The target was ribose-5-phosphate isomerase B.

Target sequence: MADSCPVRVYLGADHAGFELKNHLVEHLREQGHEVTDVGPAEYDPADDYPAFCVEAARRVVADEGSLGIVIGGSGNGEQIAANKVPGARAGLAWSVETAKLTREHNHAQLIGVGARMHTTEQAVEIVEAFLATEPSPDERHGRRVRQLLDYERTGTPPALP

Starting minibinder: LPAFLRELVERAFGGGEAAARVLRELARDERLRRSLRRIAAEARRSGWSARQLRRRLFELFWRVYFRAESAEMRRFARFAIRELRRALRQ

This is the structural model for those sequences.
């Protein structure tokens, strides 16, 4: 694709994701993306994942058009934490296919990635696939996202069939 | 409102009352206005191609769809999304 678009990207991690985060920050900047490292700035083997992951999601929601990557051992807790931020949709991505699907079908603005689940090369491929994938134009997926947003805003759950 | 939005509304609805309602909702959308200004500034600063600009607009109209208050606005946003996706494939 000759006309790739730079993306504004926010990355947050805990200690398990520290090395992968730093690698991705450098790698994505070399590709021309505007990358913000939310932290941690220093390795701390005792740190807790929620603060960095919530802050990454808060910045993504506040910066319309940006995307985010939250990184831990498995990515599960990081994705859960990001999803506590109103307006955020974070998918768990453990393959190129799941990274594309959460972007296409769920309009995810963030993904969680497990640094202990992948080689660095595999994790880079997952992140690159997420950033390069546009949402589907199919109305079905947008309708379902609206149901989530409406529930979040009103507290009224979507109707059961 | 930027001229291209008026043109898209006209293509989607013509000049009727549905078009007028959509234009009013678009005019009230402060997030849209802010996002368009940011996109324009970034495009000038970074020298975006037409394709890069259209990609940003495609994603912008998904956000319009997500906050749309009326059925007409949802139809407009869907129309714009389809038009911009077609243009991006070229």
């Amino acid at each position: 694709m000759a006309d790739s678009c730079p993306v504004r990207v926010y990355l947050g991690a805990d200690h398990a994701g520290f090395e992968l985060k730093n690698h991705l920050v450098e790698h994505l900047r070399e590709q021309g993306h505007e990358v913000t490292d939310v932290g941690p700035a220093e390795y701390d083997p005792a740190d807790d994942y929620p603060a960095f992951c919530v802050e990454a999601a808060r910045r993504v929601v506040a910066d319309e058009g940006s995307l985010g990557i939250v990184i831990g051992g498995s990515g599960n807790g990081e994705q859960i934490a990001a999803n506590k931020v109103p307006g955020a949709r974070a998918g768990l991505a453990w393959s190129v296919e799941t990274a594309k699907l959460t972007r296409e079908h769920n309009h995810a603005q963030l993904i969680g990635v497990g640094a202990r689940m992948h080689t660095t090369e595999q994790a880079v491929e997952i992140v690159e696939a997420f950033l390069a994938t546009e949402p589907s134009p199919d109305e079905r997926h947008g309708r379902r996202v609206r149901q989530l947003l409406d529930y979040e805003r009103t507290g009224t759950p979507p109707a059961l069939p | 409102l930027p001229a291209f939005l008026r043109e898209l509304v006209e293509r989607a609805f013509g000049g009727g009352e549905a078009a007028a309602r959509v234009l009013r909702e678009l005019a009230r959308d402060e997030r849209l206005r802010r996002s368009l200004r940011r996109i324009a500034a970034e495009a000038r600063r970074s020298g975006w191609s037409a394709r890069q600009l259209r990609r940003r607009l495609f994603e912008l109209f998904w956000r319009v769809y997500f906050r749309a208050e009326s059925a007409e606005m949802r139809r407009f946003a869907r129309f714009a999304i389809r038009e911009l996706r077609r243009a991006l494939r070229q």

Every structure and binding outcome described here was computed, and none was measured.

The first mutant was Phe66Leu, and predicted binding improved. On the binder's fourth helix, Phe66 had rested against the target's His107, Gly142, Val145 and Leu149. Leucine kept Gly142 and Val145, along with a backbone hydrogen bond to target Arg146. Meanwhile, binder Trp62 gained contact with target Pro135 and Asp138, and binder Tyr65 formed a hydrogen bond to target Glu139. A smaller hydrophobic side chain may have let its neighbors settle closer. This became the running best.

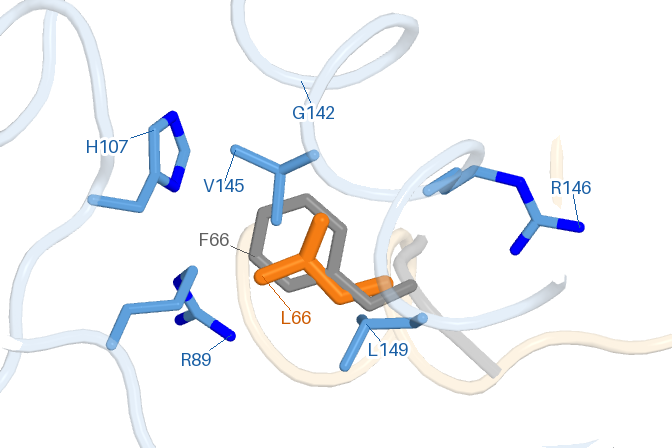
Phe66Leu, with the old side chain in gray, the new one in orange, and target residues including His107, Gly142, Val145 and Arg146 in blue. The close-ups each come from a single predicted structure, whose polar contacts are dashed; the text counts only contacts that most of the models share.

With Arg38Lys, predicted binding suffered. Arg38, on the binder's third helix, had formed a salt bridge with target Asp63 while lying against target Arg8, despite their like charges. Lysine kept the bridge and the nearby repulsion but lost the packing, which arginine's flat guanidinium group probably supplied better. Binder Phe58 and Trp62 also lost contacts along the target's Pro135 to Pro137 stretch. Arg38 stayed.

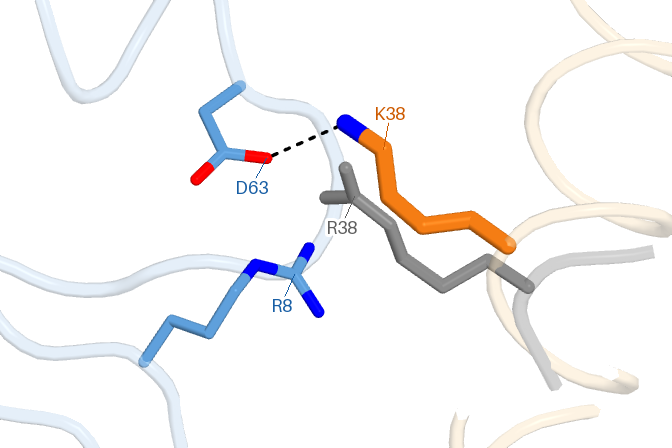
Arg38Lys beside target Arg8 and Asp63.

The Glu59Pro mutant, modelled with the target, appeared to be a far weaker binder than the running best. It traded a salt bridge to target Arg103 for contact with target Pro135, and the bridges from binder Arg31 and Glu42 to target Glu64 and Arg8 vanished too. Proline lacks the backbone hydrogen that a helix needs, so it may have distorted the fourth helix as well as removing a charge. It was dropped.

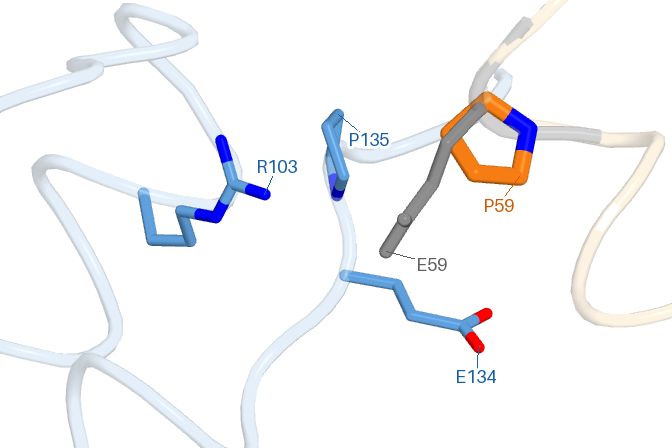
Glu59Pro with target Arg103, Glu134 and Pro135.

Next came Arg31Gln/Arg74Tyr, which greatly diminished predicted binding. Binder Arg31, on the third helix, had paired with target Glu64, while Arg74, on the fifth, had leaned against target Arg146. The mutant could not be placed reliably on the target, leaving no new contacts to interpret and no way to divide the blame. Neither mutation was kept.

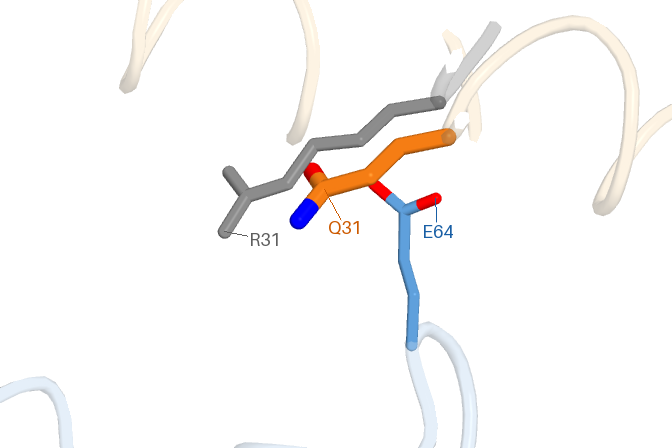
Arg31Gln, from the double mutant, with target Glu64.

For Arg67Leu, the computed effect was strongly unfavorable. At the end of the binder's fourth helix, Arg67 had made its own salt bridge to target Glu64. Leucine only grazed target Leu149, and the binder shifted, with its Arg31 and Ser35 also losing their bonds to Glu64. The charge at position 67 probably helped set the binder's orientation, and the arginine remained.

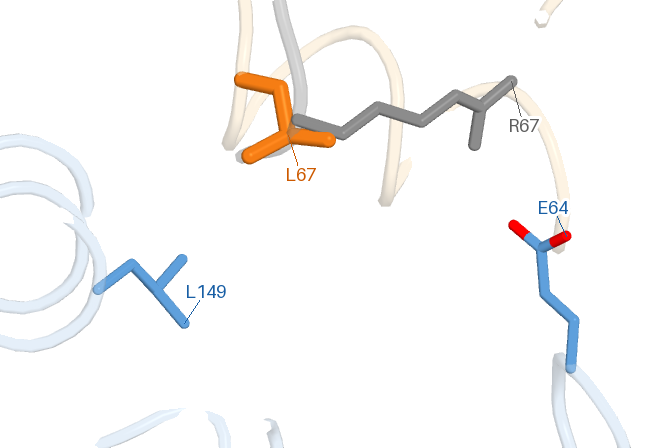
Arg67Leu with target Glu64 and Leu149.

The next mutation was Arg63Ser, and predicted binding worsened sharply. From the fourth helix, serine still touched target Glu64, but a hydrogen bond replaced arginine's salt bridge. Binder Phe58, Trp62 and Tyr65 also lost contact with target Pro137, Asp138 and Glu139, respectively. A short, neutral side chain seemed a poor substitute beside this carboxylate, so the running best stood.

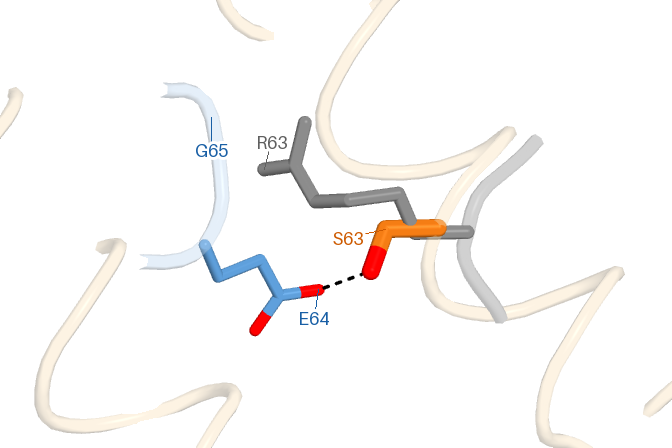
Arg63Ser with target Glu64 and Gly65.

As for Arg31Ser, modelled binding suffered. Here too a salt bridge to target Glu64 became a hydrogen bond, and the packing against that residue disappeared. Binder Trp62 also drew away from target Asp138. The penalty was smaller than at position 63, suggesting that Arg31 was the less important partner for Glu64. The serine was not carried forward.

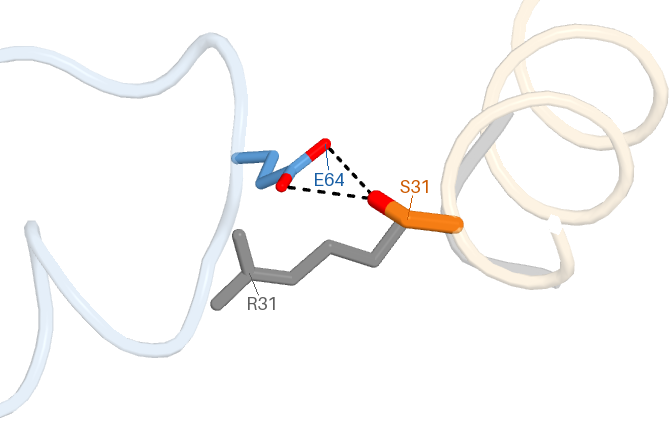
Arg31Ser next to target Glu64.

Then came Arg56Glu/Ala68Ile, and expected binding was greatly diminished. Arg56, on the binder's fourth helix, had touched target Cys5 and hydrogen-bonded to the backbone of Cys5 and Pro6. Ala68, in the following binder loop, had bonded through its backbone to target Arg146. No dependable arrangement of the complex emerged. Glutamate cannot donate arginine's hydrogen bonds, and isoleucine might have strained the loop, so either could have been responsible. Both were discarded.

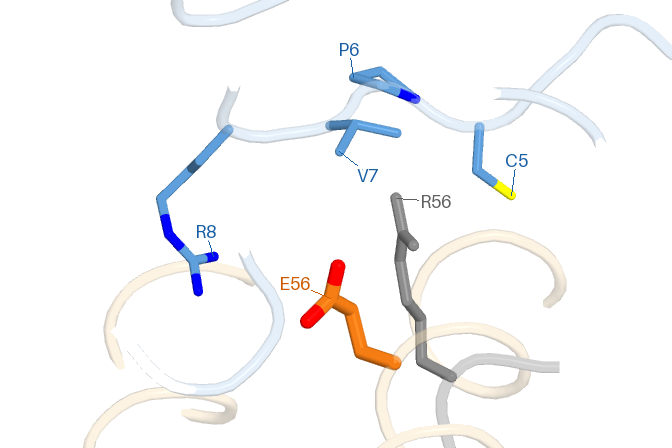
Arg56Glu, from the double mutant, with target Cys5, Pro6, Val7 and Arg8.

The predicted effect of Arg55Ile was unfavorable. This fourth-helix arginine had formed a salt bridge with target Glu134 and a hydrogen bond to the backbone of target Ala132. Isoleucine still lay against Glu134 but could make neither polar interaction, which likely contributed to the decline. Binder Tyr65 also lost its hold on target Glu139. Arg55 was retained.

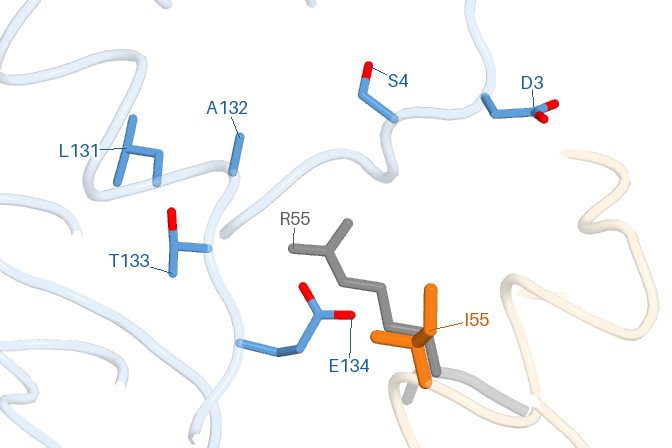
Arg55Ile with target residues including Asp3, Ala132 and Glu134.

With Trp62Leu/Ala68Arg, predicted binding suffered badly. Trp62, on the binder's fourth helix, had spread across target His107, Pro135 through Asp138, and Gly142, and had hydrogen-bonded to the backbone of Ser136. Leucine offers neither that area nor that donor, but the binder loop at position 68, next to target Arg146, changed too, and no reliable complex emerged to separate the effects. Neither mutation was kept.

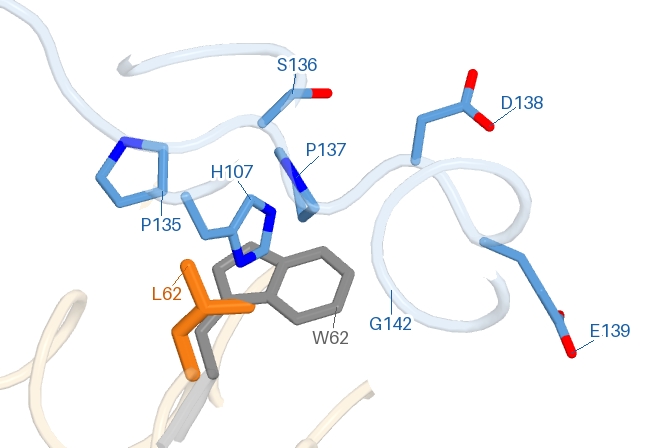
Trp62Leu, from the double mutant, with target residues including His107, Ser136 and Pro137.

The following mutant carried Arg56Trp, and computed binding improved. In place of arginine's hydrogen bonds to the backbone of target Cys5 and Pro6, tryptophan laid its ring against Cys5 and Val7. The salt bridge to target Glu134 passed from binder Arg55 to Arg54, and Arg55 lost its bond to target Ala132. A broad, nonpolar surface apparently suited this patch near the target's N-terminus. Arg56Trp joined Phe66Leu in the running best.

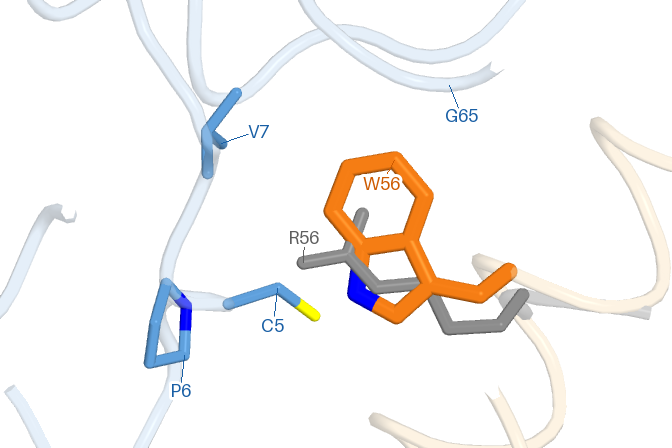
Arg56Trp with target Cys5, Pro6, Val7 and Gly65.

Modelled on the Arg56Trp/Phe66Leu running best, Arg31Ala seemed about equal to it as a binder. Alanine gave up the salt bridge and scarcely reached target Glu64, while binder Arg55 gained a hydrogen bond to the backbone of target Thr133. The contacts did not explain why alanine was tolerated when serine had not been, though the backgrounds differed. Arg31 stayed.

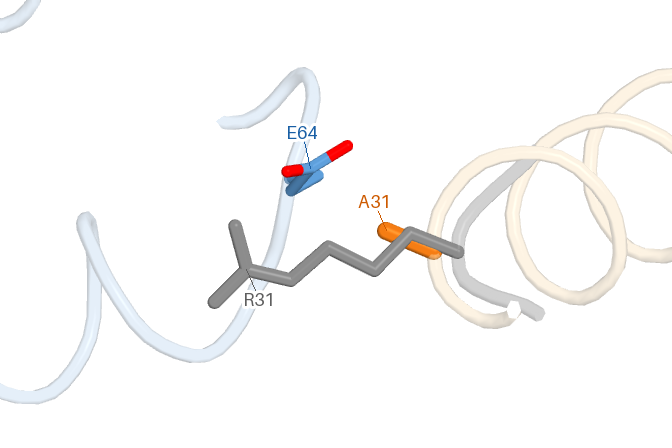
Arg31Ala with target Glu64.

Phe58Tyr was examined next, and it greatly diminished predicted binding. From the fourth helix, Phe58 had covered target Glu134, Pro135 and Pro137, whereas tyrosine touched only Glu134. The binder moved, losing the bridge from its Arg54 to target Glu134 and the bond from its Trp62 to target Ser136. The added hydroxyl may not have fitted in this setting. The running best was unchanged.

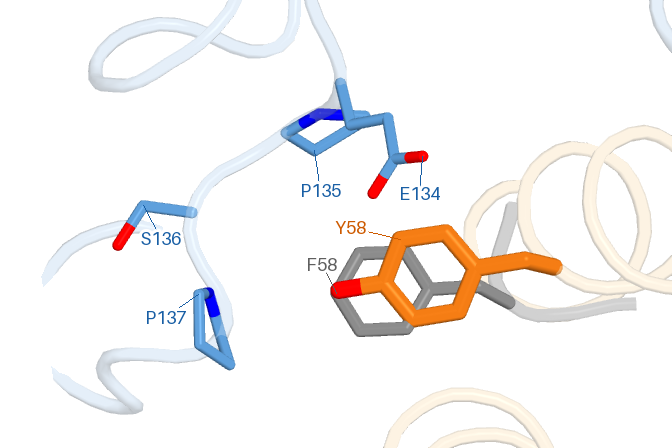
Phe58Tyr with target Glu134, Pro135, Ser136 and Pro137.

For Gln52Val/Ala68Asp, the computed effect was strongly unfavorable. Gln52, early in the binder's fourth helix, had touched target Cys5 and hydrogen-bonded to the backbone of target Ser4. The mutant had no trustworthy placement and was dropped. That echoed the earlier changes to binder Ala68, casting suspicion on that position without isolating it.

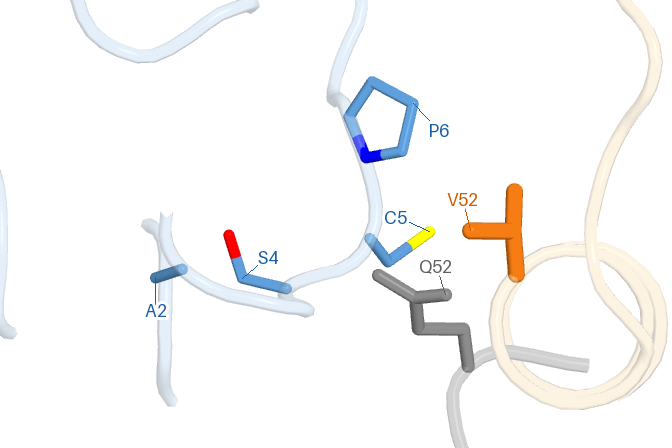
Gln52Val, from the double mutant, with target Ser4, Cys5 and Pro6.

With Gln52Ile/Phe58Tyr, predicted binding improved. Isoleucine gave up the bond to target Ser4 and nestled against Cys5 and Pro6. Tyrosine lost phenylalanine's contact with target Pro137 but kept Glu134 and Pro135, adding a hydrogen bond to the Pro135 backbone. The gain came even though binder Trp62 let go of target Ser136, Asp138 and Gly142. Since Phe58Tyr alone had fared so poorly, Ile52 apparently changed how the tyrosine could sit, though isoleucine was never tried alone. Both mutations were kept.

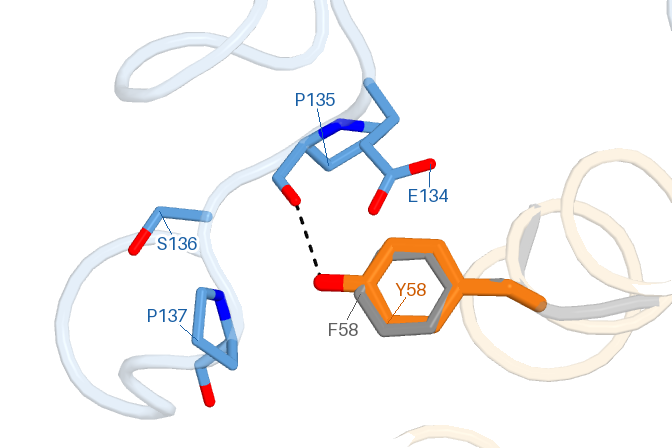
Phe58Tyr, from the double mutant, with target Glu134, Pro135, Ser136 and Pro137.

The best design overall was Gln52Ile/Arg56Trp/Phe58Tyr/Phe66Leu, predicted to bind far better than the start, with a confidently modelled interface.

Final sequence: LPAFLRELVERAFGGGEAAARVLRELARDERLRRSLRRIAAEARRSGWSARILRRWLYELFWRVYLRAESAEMRRFARFAIRELRRALRQ

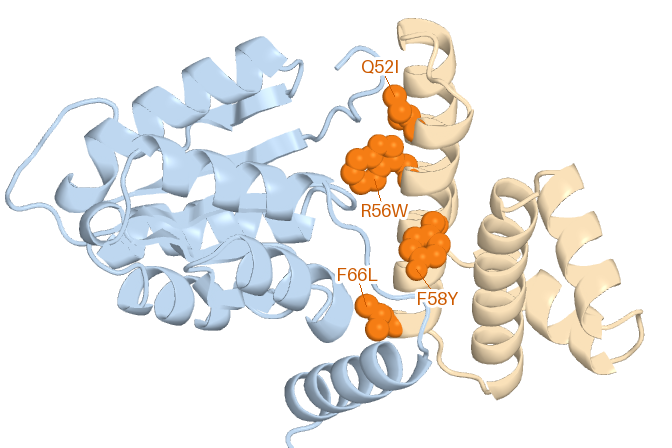
The whole final complex, with the target in pale blue, the binder in pale orange and the mutated side chains as orange spheres.

For this target, the predictions favor an interface carried by the binder's fourth helix. They favor nonpolar side chains at binder positions 52 and 56 against target Cys5 to Val7, aromatic rings at 58 and 62 along the target's Pro135 loop, and leucine over phenylalanine at 66, beside target Gly142 and Val145. Tyrosine at 58 was favored only alongside Ile52.

Around that core, they favor complementary charges: binder Arg63 and Arg67 for target Glu64, binder Arg38 for target Asp63, binder Glu59 for target Arg103, and an arginine within reach of target Glu134. Binder position 31 appears more forgiving, depending on context. The predictions argue against proline within the fourth helix and against neutral replacements for its salt-bridging arginines, and they suggest caution with binder Trp62 and Ala68, which were changed only in double mutants.